This site on G/U mismatch-specific DNA glycosylase mixes exposed nonpolar side chains with charged groups and loop backbone. A binder has to cover the greasy patches while offering partners to the polar groups it takes away from water.

Target: MSFTRAELESFRDAEVADLIGPGCRLLFVGINPGLWTAATGAHFARPGNRFYPALLAAGIIERPIDPTAGMSDADREHLIERGVGITNLAPRATAKADELTGEELAVGAERLRTVVRDTTPRVVAVAGITAYRTAFGERAAKKGKQPRDLEGAELWLVPNPSGLNAHETVATLAASYREAAIEAGIVSG

Starting binder: EYEYSAEDKMYFAAMEAFRAERLAESGGKGYKPFYELDEDEFEEAEDEFEDWMMENYEELAEQNQ

Folding the sequences together gives this model.
Amino acid sequence: MSFTRAELESFRDAEVADLIGPGCRLLFVGINPGLWTAATGAHFARPGNRFYPALLAAGIIERPIDPTAGMSDADREHLIERGVGITNLAPRATAKADELTGEELAVGAERLRTVVRDTTPRVVAVAGITAYRTAFGERAAKKGKQPRDLEGAELWLVPNPSGLNAHETVATLAASYREAAIEAGIVSG
Amino acid sequence: EYEYSAEDKMYFAAMEAFRAERLAESGGKGYKPFYELDEDEFEEAEDEFEDWMMENYEELAEQNQ
Repeated sequence: MSFTRAELESFRDAEVADLIGPGCRLLFVGINPGLWTAATGAHFARPGNRFYPALLAAGIIERPIDPTAGMSDADREHLIERGVGITNLAPRATAKADELTGEELAVGAERLRTVVRDTTPRVVAVAGITAYRTAFGERAAKKGKQPRDLEGAELWLVPNPSGLNAHETVATLAASYREAAIEAGIVSG
Repeated sequence: EYEYSAEDKMYFAAMEAFRAERLAESGGKGYKPFYELDEDEFEEAEDEFEDWMMENYEELAEQNQ
């Protein structure tokens, strides 16, 4: 299902609910919803995003998920059954990252601590190095497992799945996501 | 065997066009190729793409029909 430009813009500032079910082991954390995510109610829904292709290639999910028309109940249930959760540092939808303030990201880091306490995932994987550095005040942080836990969960930085990201392919995204998933106990090493 | 949607294909093509325009406009003005961007520079380029995409969205959507 396609949207007009005006329809997409109308979703600016809308909030999008987390996808988290019982038994979450691996919690992915995006920066904030884009306009397509707000319009569809599906996380990582912007066309050209490689999140779900990377999850499939990593063995985290067992079949393709296409979020561009919205996430079906079966796809949502599949993610939950696999132990996957999805949240964001900020719940407010924007077109661009620069519409978020550093204060929003810092508040988001505190919100994330509450989510982790309440859902007790084994691994938290933040998909956005720049937003992570701002939200946690760690300007030199690099990809991979971080030296600190977050509320008892292992904390990981994983690559941004955007199709514009020239440093990554589906295969390299999948390799990074798989490392976190092995630690979460979702896939075997 | 991931099968991309029509919208995915439109966005991949748009991303290629955007990268090509930036390269063509770089004519000695100091634009970096996308593979040389650091994380902060990439985020700025992604924001620029969102502006570019919204300016071109209706035309691209019509062509994808």

Every structure and binding outcome here is a prediction, with nothing measured. Replacements are always in the binder, and each design modifies the baseline, the best design so far.

## Design 1

Tyr2 lies against target Pro53 and Pro64, Phe42 against target Leu164 and Asn165, and Met54 against target Arg5. What follows from Tyr2 to Glu, Phe42 to Met and Met54 to Leu?

Result: The trio is predicted to weaken binding greatly, leaving no reliable pose. Trading an aromatic ring for a charge beside two prolines may be costly.

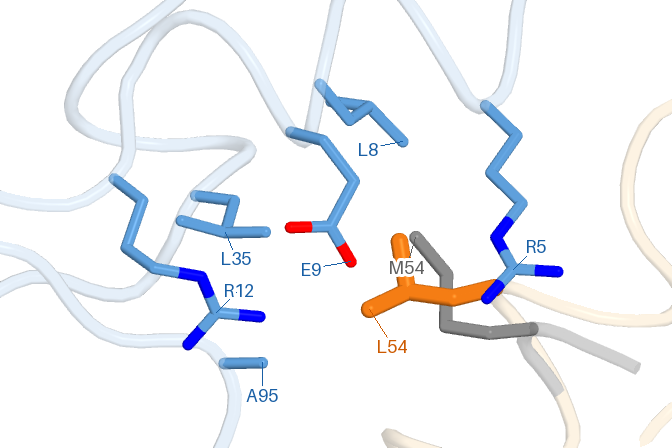
Met54 to Leu near target Arg5, Leu8 and Glu9, with the old side chain gray, the new orange and target residues blue. Each close-up shows one of several predicted models, with close polar atoms joined by dashes; some don't hold up in repeat predictions, and the text doesn't count them.

## Design 2

Asp8 hydrogen-bonds to the target's Gly48 backbone, and Phe49 touches target Leu164. How do Asp8 to Tyr and Phe49 to Gln fare?

Result: They are predicted to destabilize the complex severely, and placement becomes uncertain. Tyrosine may crowd the loop, while glutamine offers leucine less nonpolar surface.

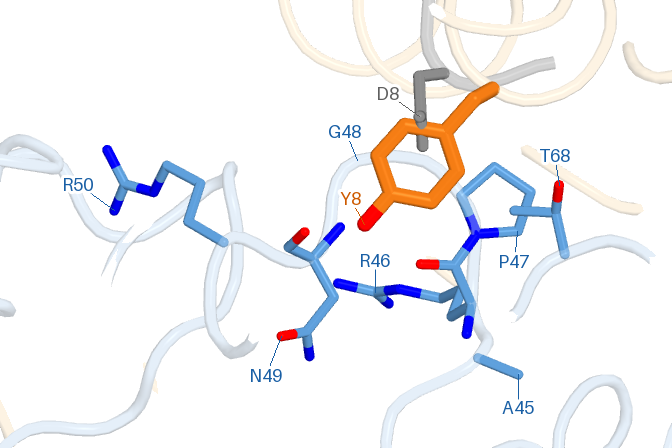
Asp8 to Tyr, overlaid on the earlier pose, near target Pro47 and Gly48.

## Design 3

Glu39 rests on target Ile129, and Phe42 on target Leu164 and Asn165. What do Glu39 to Asp and Phe42 to Met do?

Result: This pair is predicted to strengthen binding and becomes the baseline. Asp39 forms a salt bridge with target Arg133, perhaps because the shorter acid positions its charge better. Met42 keeps the Asn165 contact, and evidently is not ruinous in itself.

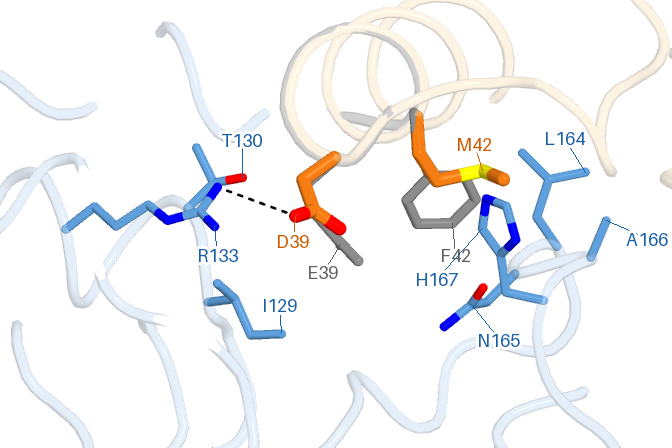
Phe42 to Met and Glu39 to Asp near target Ile129, Arg133 and Asn165.

## Design 4

Glu7 touches target Trp36 and Pro47, Glu46 pairs with target Arg46, and Tyr57 hydrogen-bonds to the target's Phe3 backbone. What about Glu7 to Trp, Glu46 to Asp and Tyr57 to Asn?

Result: Binding is predicted to weaken sharply, with no dependable pose. The shorter residues at 46 and 57 may fall short of their partners.

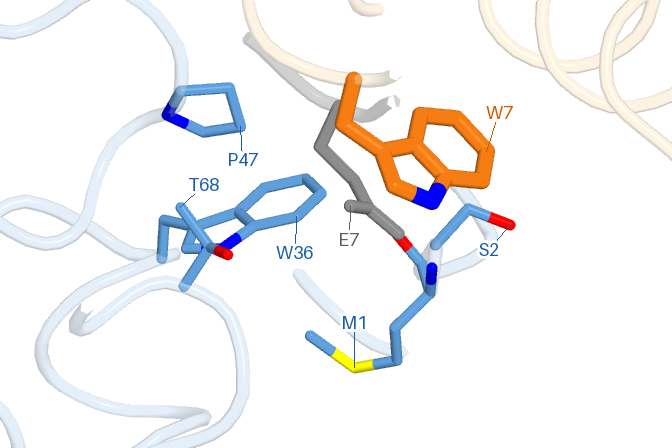
Glu7 to Trp near target Trp36 and Pro47.

## Design 5

Glu1 grazes target Pro64, Ser5 hydrogen-bonds to target Thr68, and Phe34 meets target Leu164. What happens with Glu1 to Met, Ser5 to Met and Phe34 to Met?

Result: The set is predicted to destabilize the complex greatly. No trustworthy pose emerges, but losing a hydroxyl and a rigid ring could both matter.

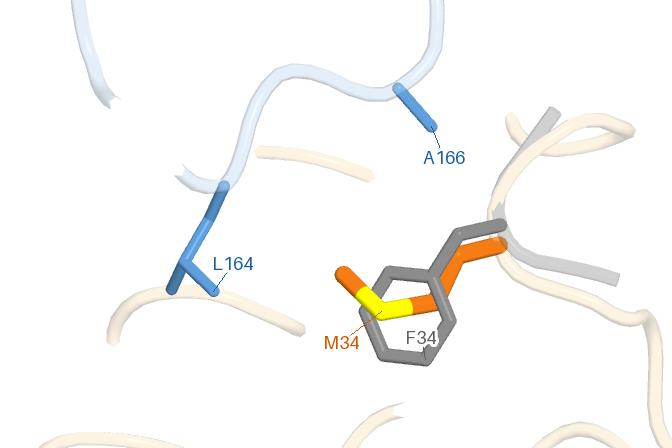
Phe34 to Met near target Leu164 and Ala166.

## Design 6

Asp39 pairs with target Arg133, Asp40 brushes target Thr130, and Phe49 contacts target Leu164. How do Asp39 to Ala, Asp40 to Glu and Phe49 to Leu compare?

Result: They are predicted to weaken binding substantially, leaving the pose unresolved. Alanine cannot form the salt bridge, one possible cause.

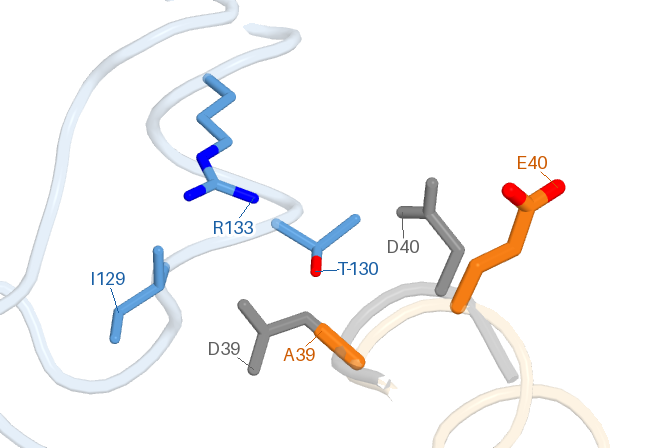
Asp39 to Ala and Asp40 to Glu near target Thr130 and Arg133.

## Design 7

Glu7 touches target Trp36 and Pro47, Phe12 covers target Gly48, and Arg19 hydrogen-bonds to the target backbone at Gly163 and Leu164. What comes of Glu7 to Gly, Phe12 to Leu and Arg19 to Lys?

Result: The complex is predicted to be strongly destabilized, without a convincing pose. Glycine may loosen the first helix, and lysine offers fewer hydrogen-bond donors.

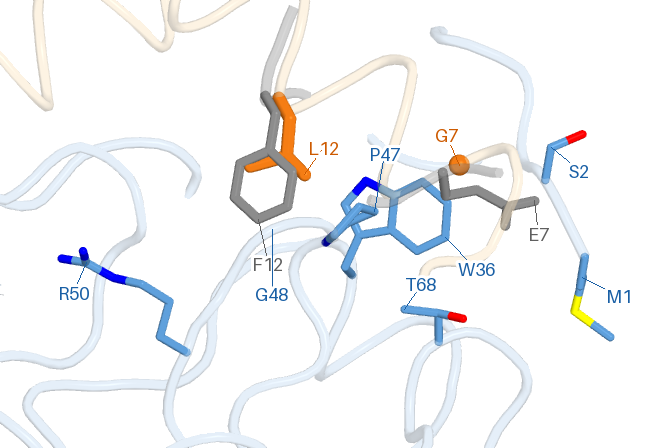
Glu7 to Gly and Phe12 to Leu near target Trp36, Pro47 and Gly48.

## Design 8

Glu7 meets target Trp36 and Pro47, Asp39 pairs with target Arg133, and Asp47 hydrogen-bonds to the target backbone at Ala97 and Asp98. What of Glu7 to His, Asp39 to Gln and Asp47 to Glu?

Result: Together they are predicted to weaken binding greatly, and docking is uncertain. Lost charge at 39 or extra length at 47 could contribute.

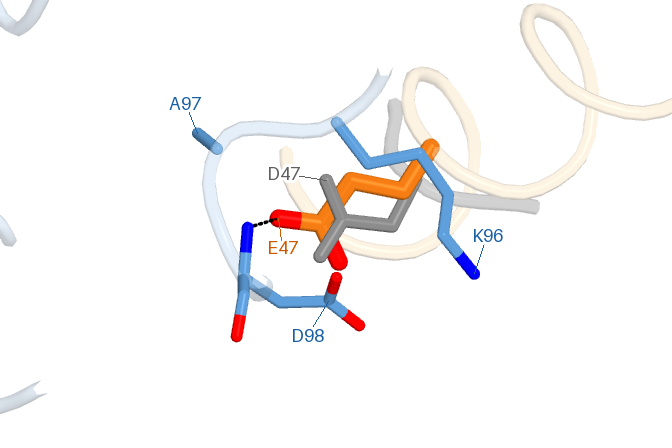
Asp47 to Glu near target Lys96, Ala97 and Asp98.

## Design 9

Arg19 bonds to the target backbone at Gly163 and Leu164, while Asp51 pairs with target Lys96. What do Arg19 to Asn and Asp51 to Asn bring?

Result: The pair is predicted to destabilize the complex heavily, giving no credible pose. Asparagine probably lacks arginine's reach, and cannot replace aspartate's charge.

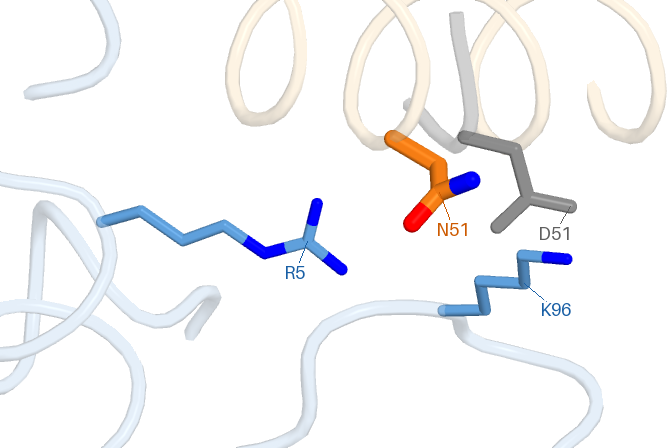
Asp51 to Asn near target Arg5 and Lys96.

## Design 10

Glu3 and Ala6 have no consistent partners, and Tyr35 hydrogen-bonds through its backbone to target His167. How do Glu3 to Pro, Ala6 to Lys and Tyr35 to Asp fare?

Result: They are predicted to stabilize the complex, and all are carried forward. Pro3 meets target Pro64, while binder Tyr2 and Tyr4 gain contacts with target Leu56 and Pro53, respectively. Proline may steady this loop, though its effect is not isolated. Asp35 keeps the backbone bond, and Lys6 finds no regular partner.

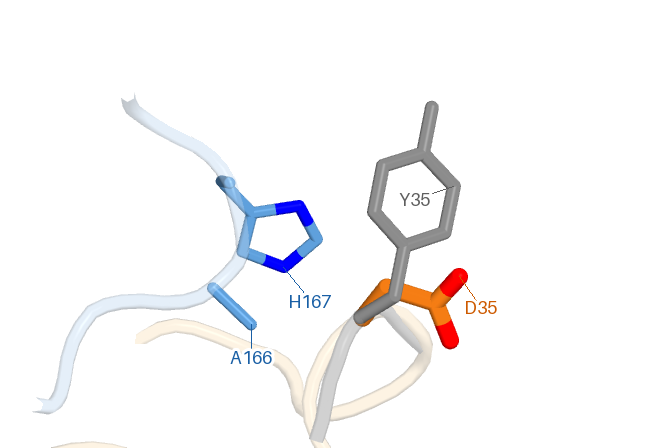
Tyr35 to Asp near target Ala166 and His167.

## Design 11

Arg19 now lies against target Leu164, Asp40 hydrogen-bonds to target Thr130, and Glu55 skims target Arg5. What follows from Arg19 to Thr, Asp40 to Ile and Glu55 to Asp?

Result: Binding is predicted to weaken greatly. Asp55 gains a salt bridge with Arg5, but Thr19 and Ile40 lose their partners, and binder Phe18 leaves Leu164. These losses apparently outweigh the gain.

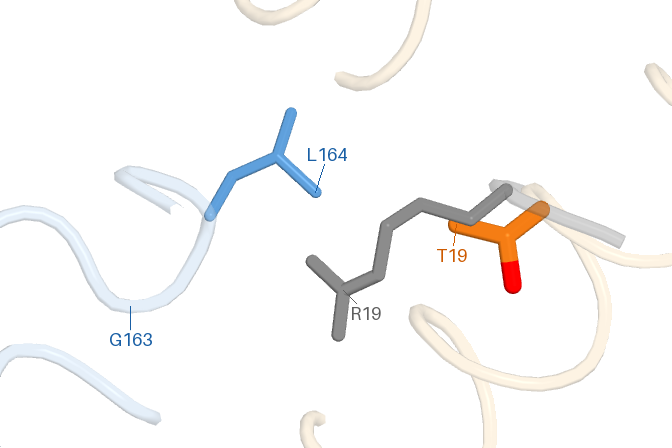
Arg19 to Thr near target Gly163 and Leu164.

## Design 12

Asp8, Asp47 and Tyr57 hydrogen-bond to the target backbone at Gly48, Ala97 and Asp98, and Phe3, respectively. What about Asp8 to Ile, Asp47 to Gln and Tyr57 to Val?

Result: This combination is predicted to destabilize the complex severely, with placement in doubt. Neither isoleucine nor valine has a side chain that can hydrogen-bond, a plausible reason.

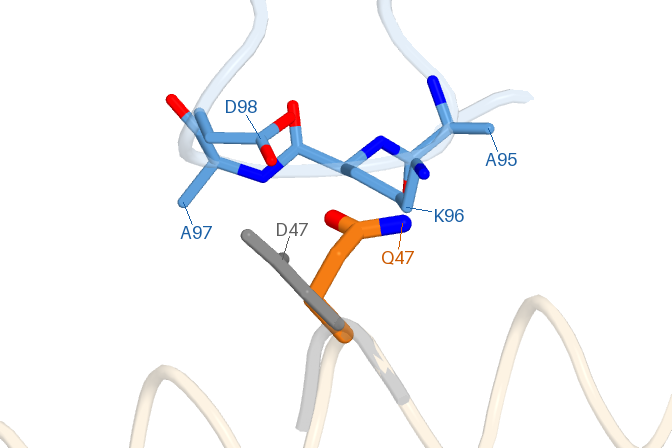
Asp47 to Gln, overlaid on the earlier pose, near target Lys96, Ala97 and Asp98.

## Design 13

Tyr11 hydrogen-bonds to target Trp36, while Asp39 and Glu46 pair with target Arg133 and Arg46. What do Tyr11 to Phe, Asp39 to Leu and Glu46 to Arg do?

Result: They are predicted to weaken binding sharply. All three still touch the target, but that hydrogen bond and both salt bridges disappear. The new arginine may also repel target Arg46.

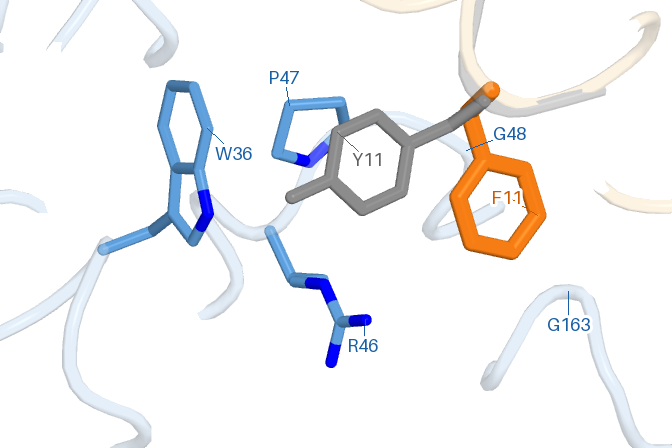
Tyr11 to Phe near target Trp36, Pro47 and Gly48.

## Design 14

Glu43 touches target Ala97 and Thr130, Asp47 sits near the like charge of target Asp98, and Glu50 pairs with target Arg46. How do Glu43 to Asp, Asp47 to Asn and Glu50 to Ser compare?

Result: Predicted binding is essentially unchanged, so the baseline stays. Asp43 hydrogen-bonds to Thr130, Asn47 to Asp98, and Ser50 to the target's Ala95 backbone. These gains may offset losing the salt bridge and other bonds to Thr130.

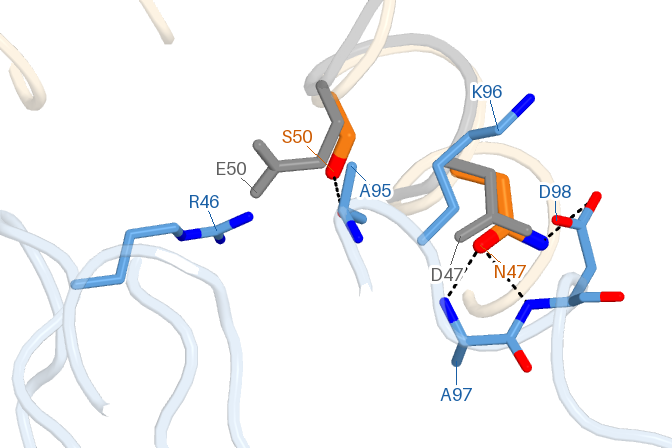
Asp47 to Asn and Glu50 to Ser near target Arg46, Ala95 and Asp98.

## Design 15

Tyr2 nestles among target Tyr52, Pro53, Leu56 and Pro64, Phe12 covers target Gly48, and Phe34 meets target Leu164. What comes of Tyr2 to His, Phe12 to Met and Phe34 to Gln?

Result: The complex is predicted to be greatly destabilized, and no pose is reliable. Giving up three large rings probably sacrifices nonpolar packing.

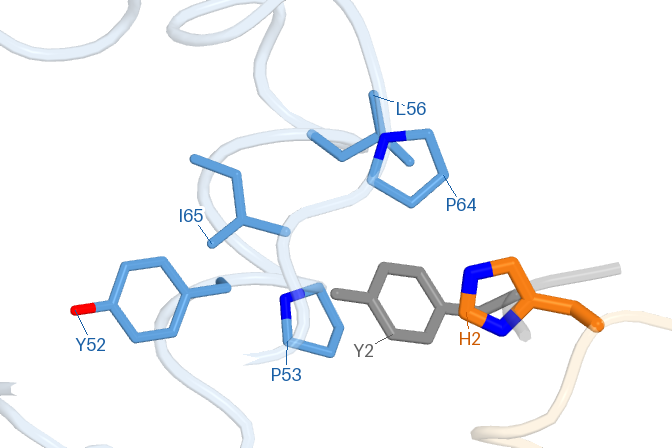
Tyr2 to His near target Tyr52, Pro53, Leu56 and Pro64.

## Design 16

Glu7 touches target Pro47, Met15 rests on target Gly163 and Leu164, and Asp51 pairs with target Lys96. What happens with Glu7 to Tyr, Met15 to His and Asp51 to Gln?

Result: The trio is predicted to weaken binding substantially. Tyr7 gains contacts, including target Met1 and Ser2, but His15 loses Gly163 and Gln51 forfeits the salt bridge. The added contacts seem not to compensate.

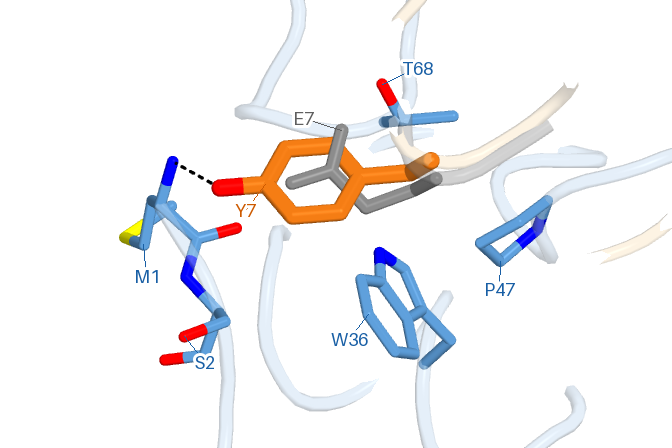
Glu7 to Tyr near target Met1, Ser2, Trp36 and Pro47.

## Design 17

Arg22 and Ser26 lack lasting target contacts, while Asp47 bonds to the target backbone at Ala97 and Asp98. What of Arg22 to Tyr, Ser26 to Ala and Asp47 to Asn?

Result: Predicted stability stays about level, and the baseline is kept. Tyr22 and Ala26 remain unengaged. Asn47 preserves both backbone bonds, suggesting that charge is dispensable here.

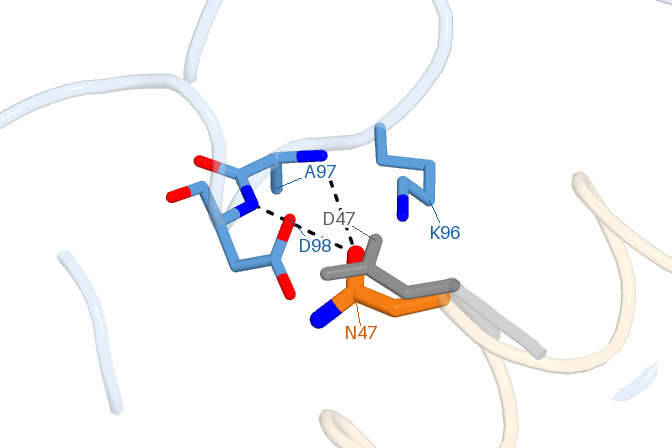
Asp47 to Asn near target Lys96, Ala97 and Asp98.

## Design 18

Phe12 covers target Gly48, Phe34 contacts target Leu164, and Asp35's backbone bonds to target His167. How do Phe12 to Arg, Phe34 to Asp and Asp35 to Glu fare?

Result: They are predicted to destabilize the complex strongly. Arg12 loses contact, and Asp34 and Glu35 only graze target Ala166 and His167. Charged groups likely substitute poorly for the two rings.

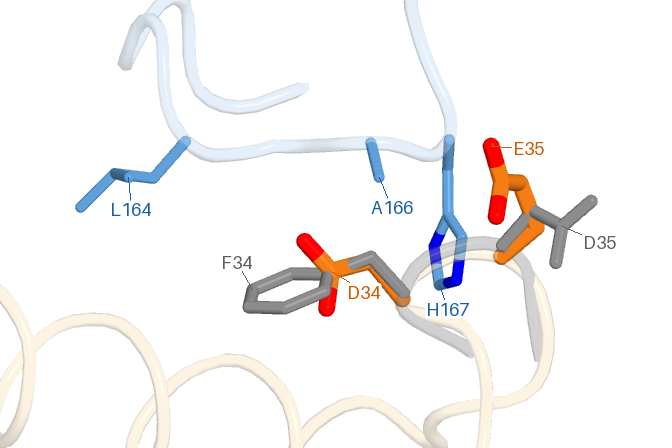
Phe34 to Asp and Asp35 to Glu near target Leu164, Ala166 and His167.

## What the target wants

The best overall is design 10, predicted to bind far more strongly than the start. It carries Glu3 to Pro, Ala6 to Lys, Tyr35 to Asp, Glu39 to Asp and Phe42 to Met.

Final binder: EYPYSKEDKMYFAAMEAFRAERLAESGGKGYKPFDELDDDEMEEAEDEFEDWMMENYEELAEQNQ

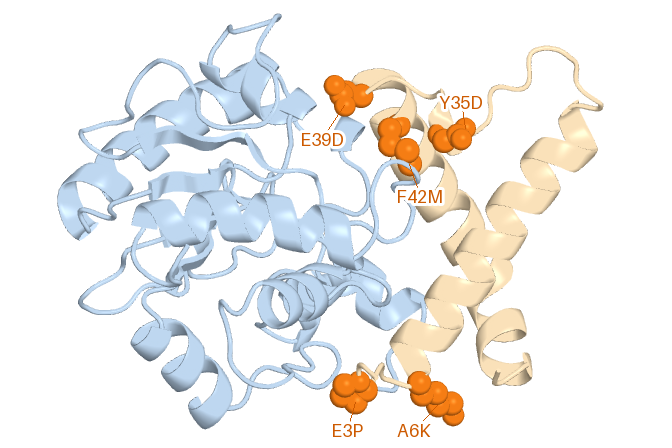
The final complex, with the target pale blue, the binder pale orange and side chains differing from the start as orange spheres.

Because replacements came in groups, preferences at single positions are inferences. The predictions favor nonpolar cover: Tyr2, Pro3 and Tyr4 around target Pro53 and Pro64, Phe12 over target Gly48, and Met15, Phe18, Phe34, Met42 and Phe49 around target Leu164, joined by the long Arg19.

They also favor acids at binder positions 39, 46 and 51, facing target Arg133, Arg46 and Lys96. Hydrogen bonds call for Asp8 at target Gly48, Tyr11 at target Trp36, Tyr57 at target Phe3, and a short Asp or Asn at binder position 47.

The predictions argue against putting charges in place of the packing rings, shortening Arg19, or neutralizing or reversing those three acids, even when new contacts appear elsewhere.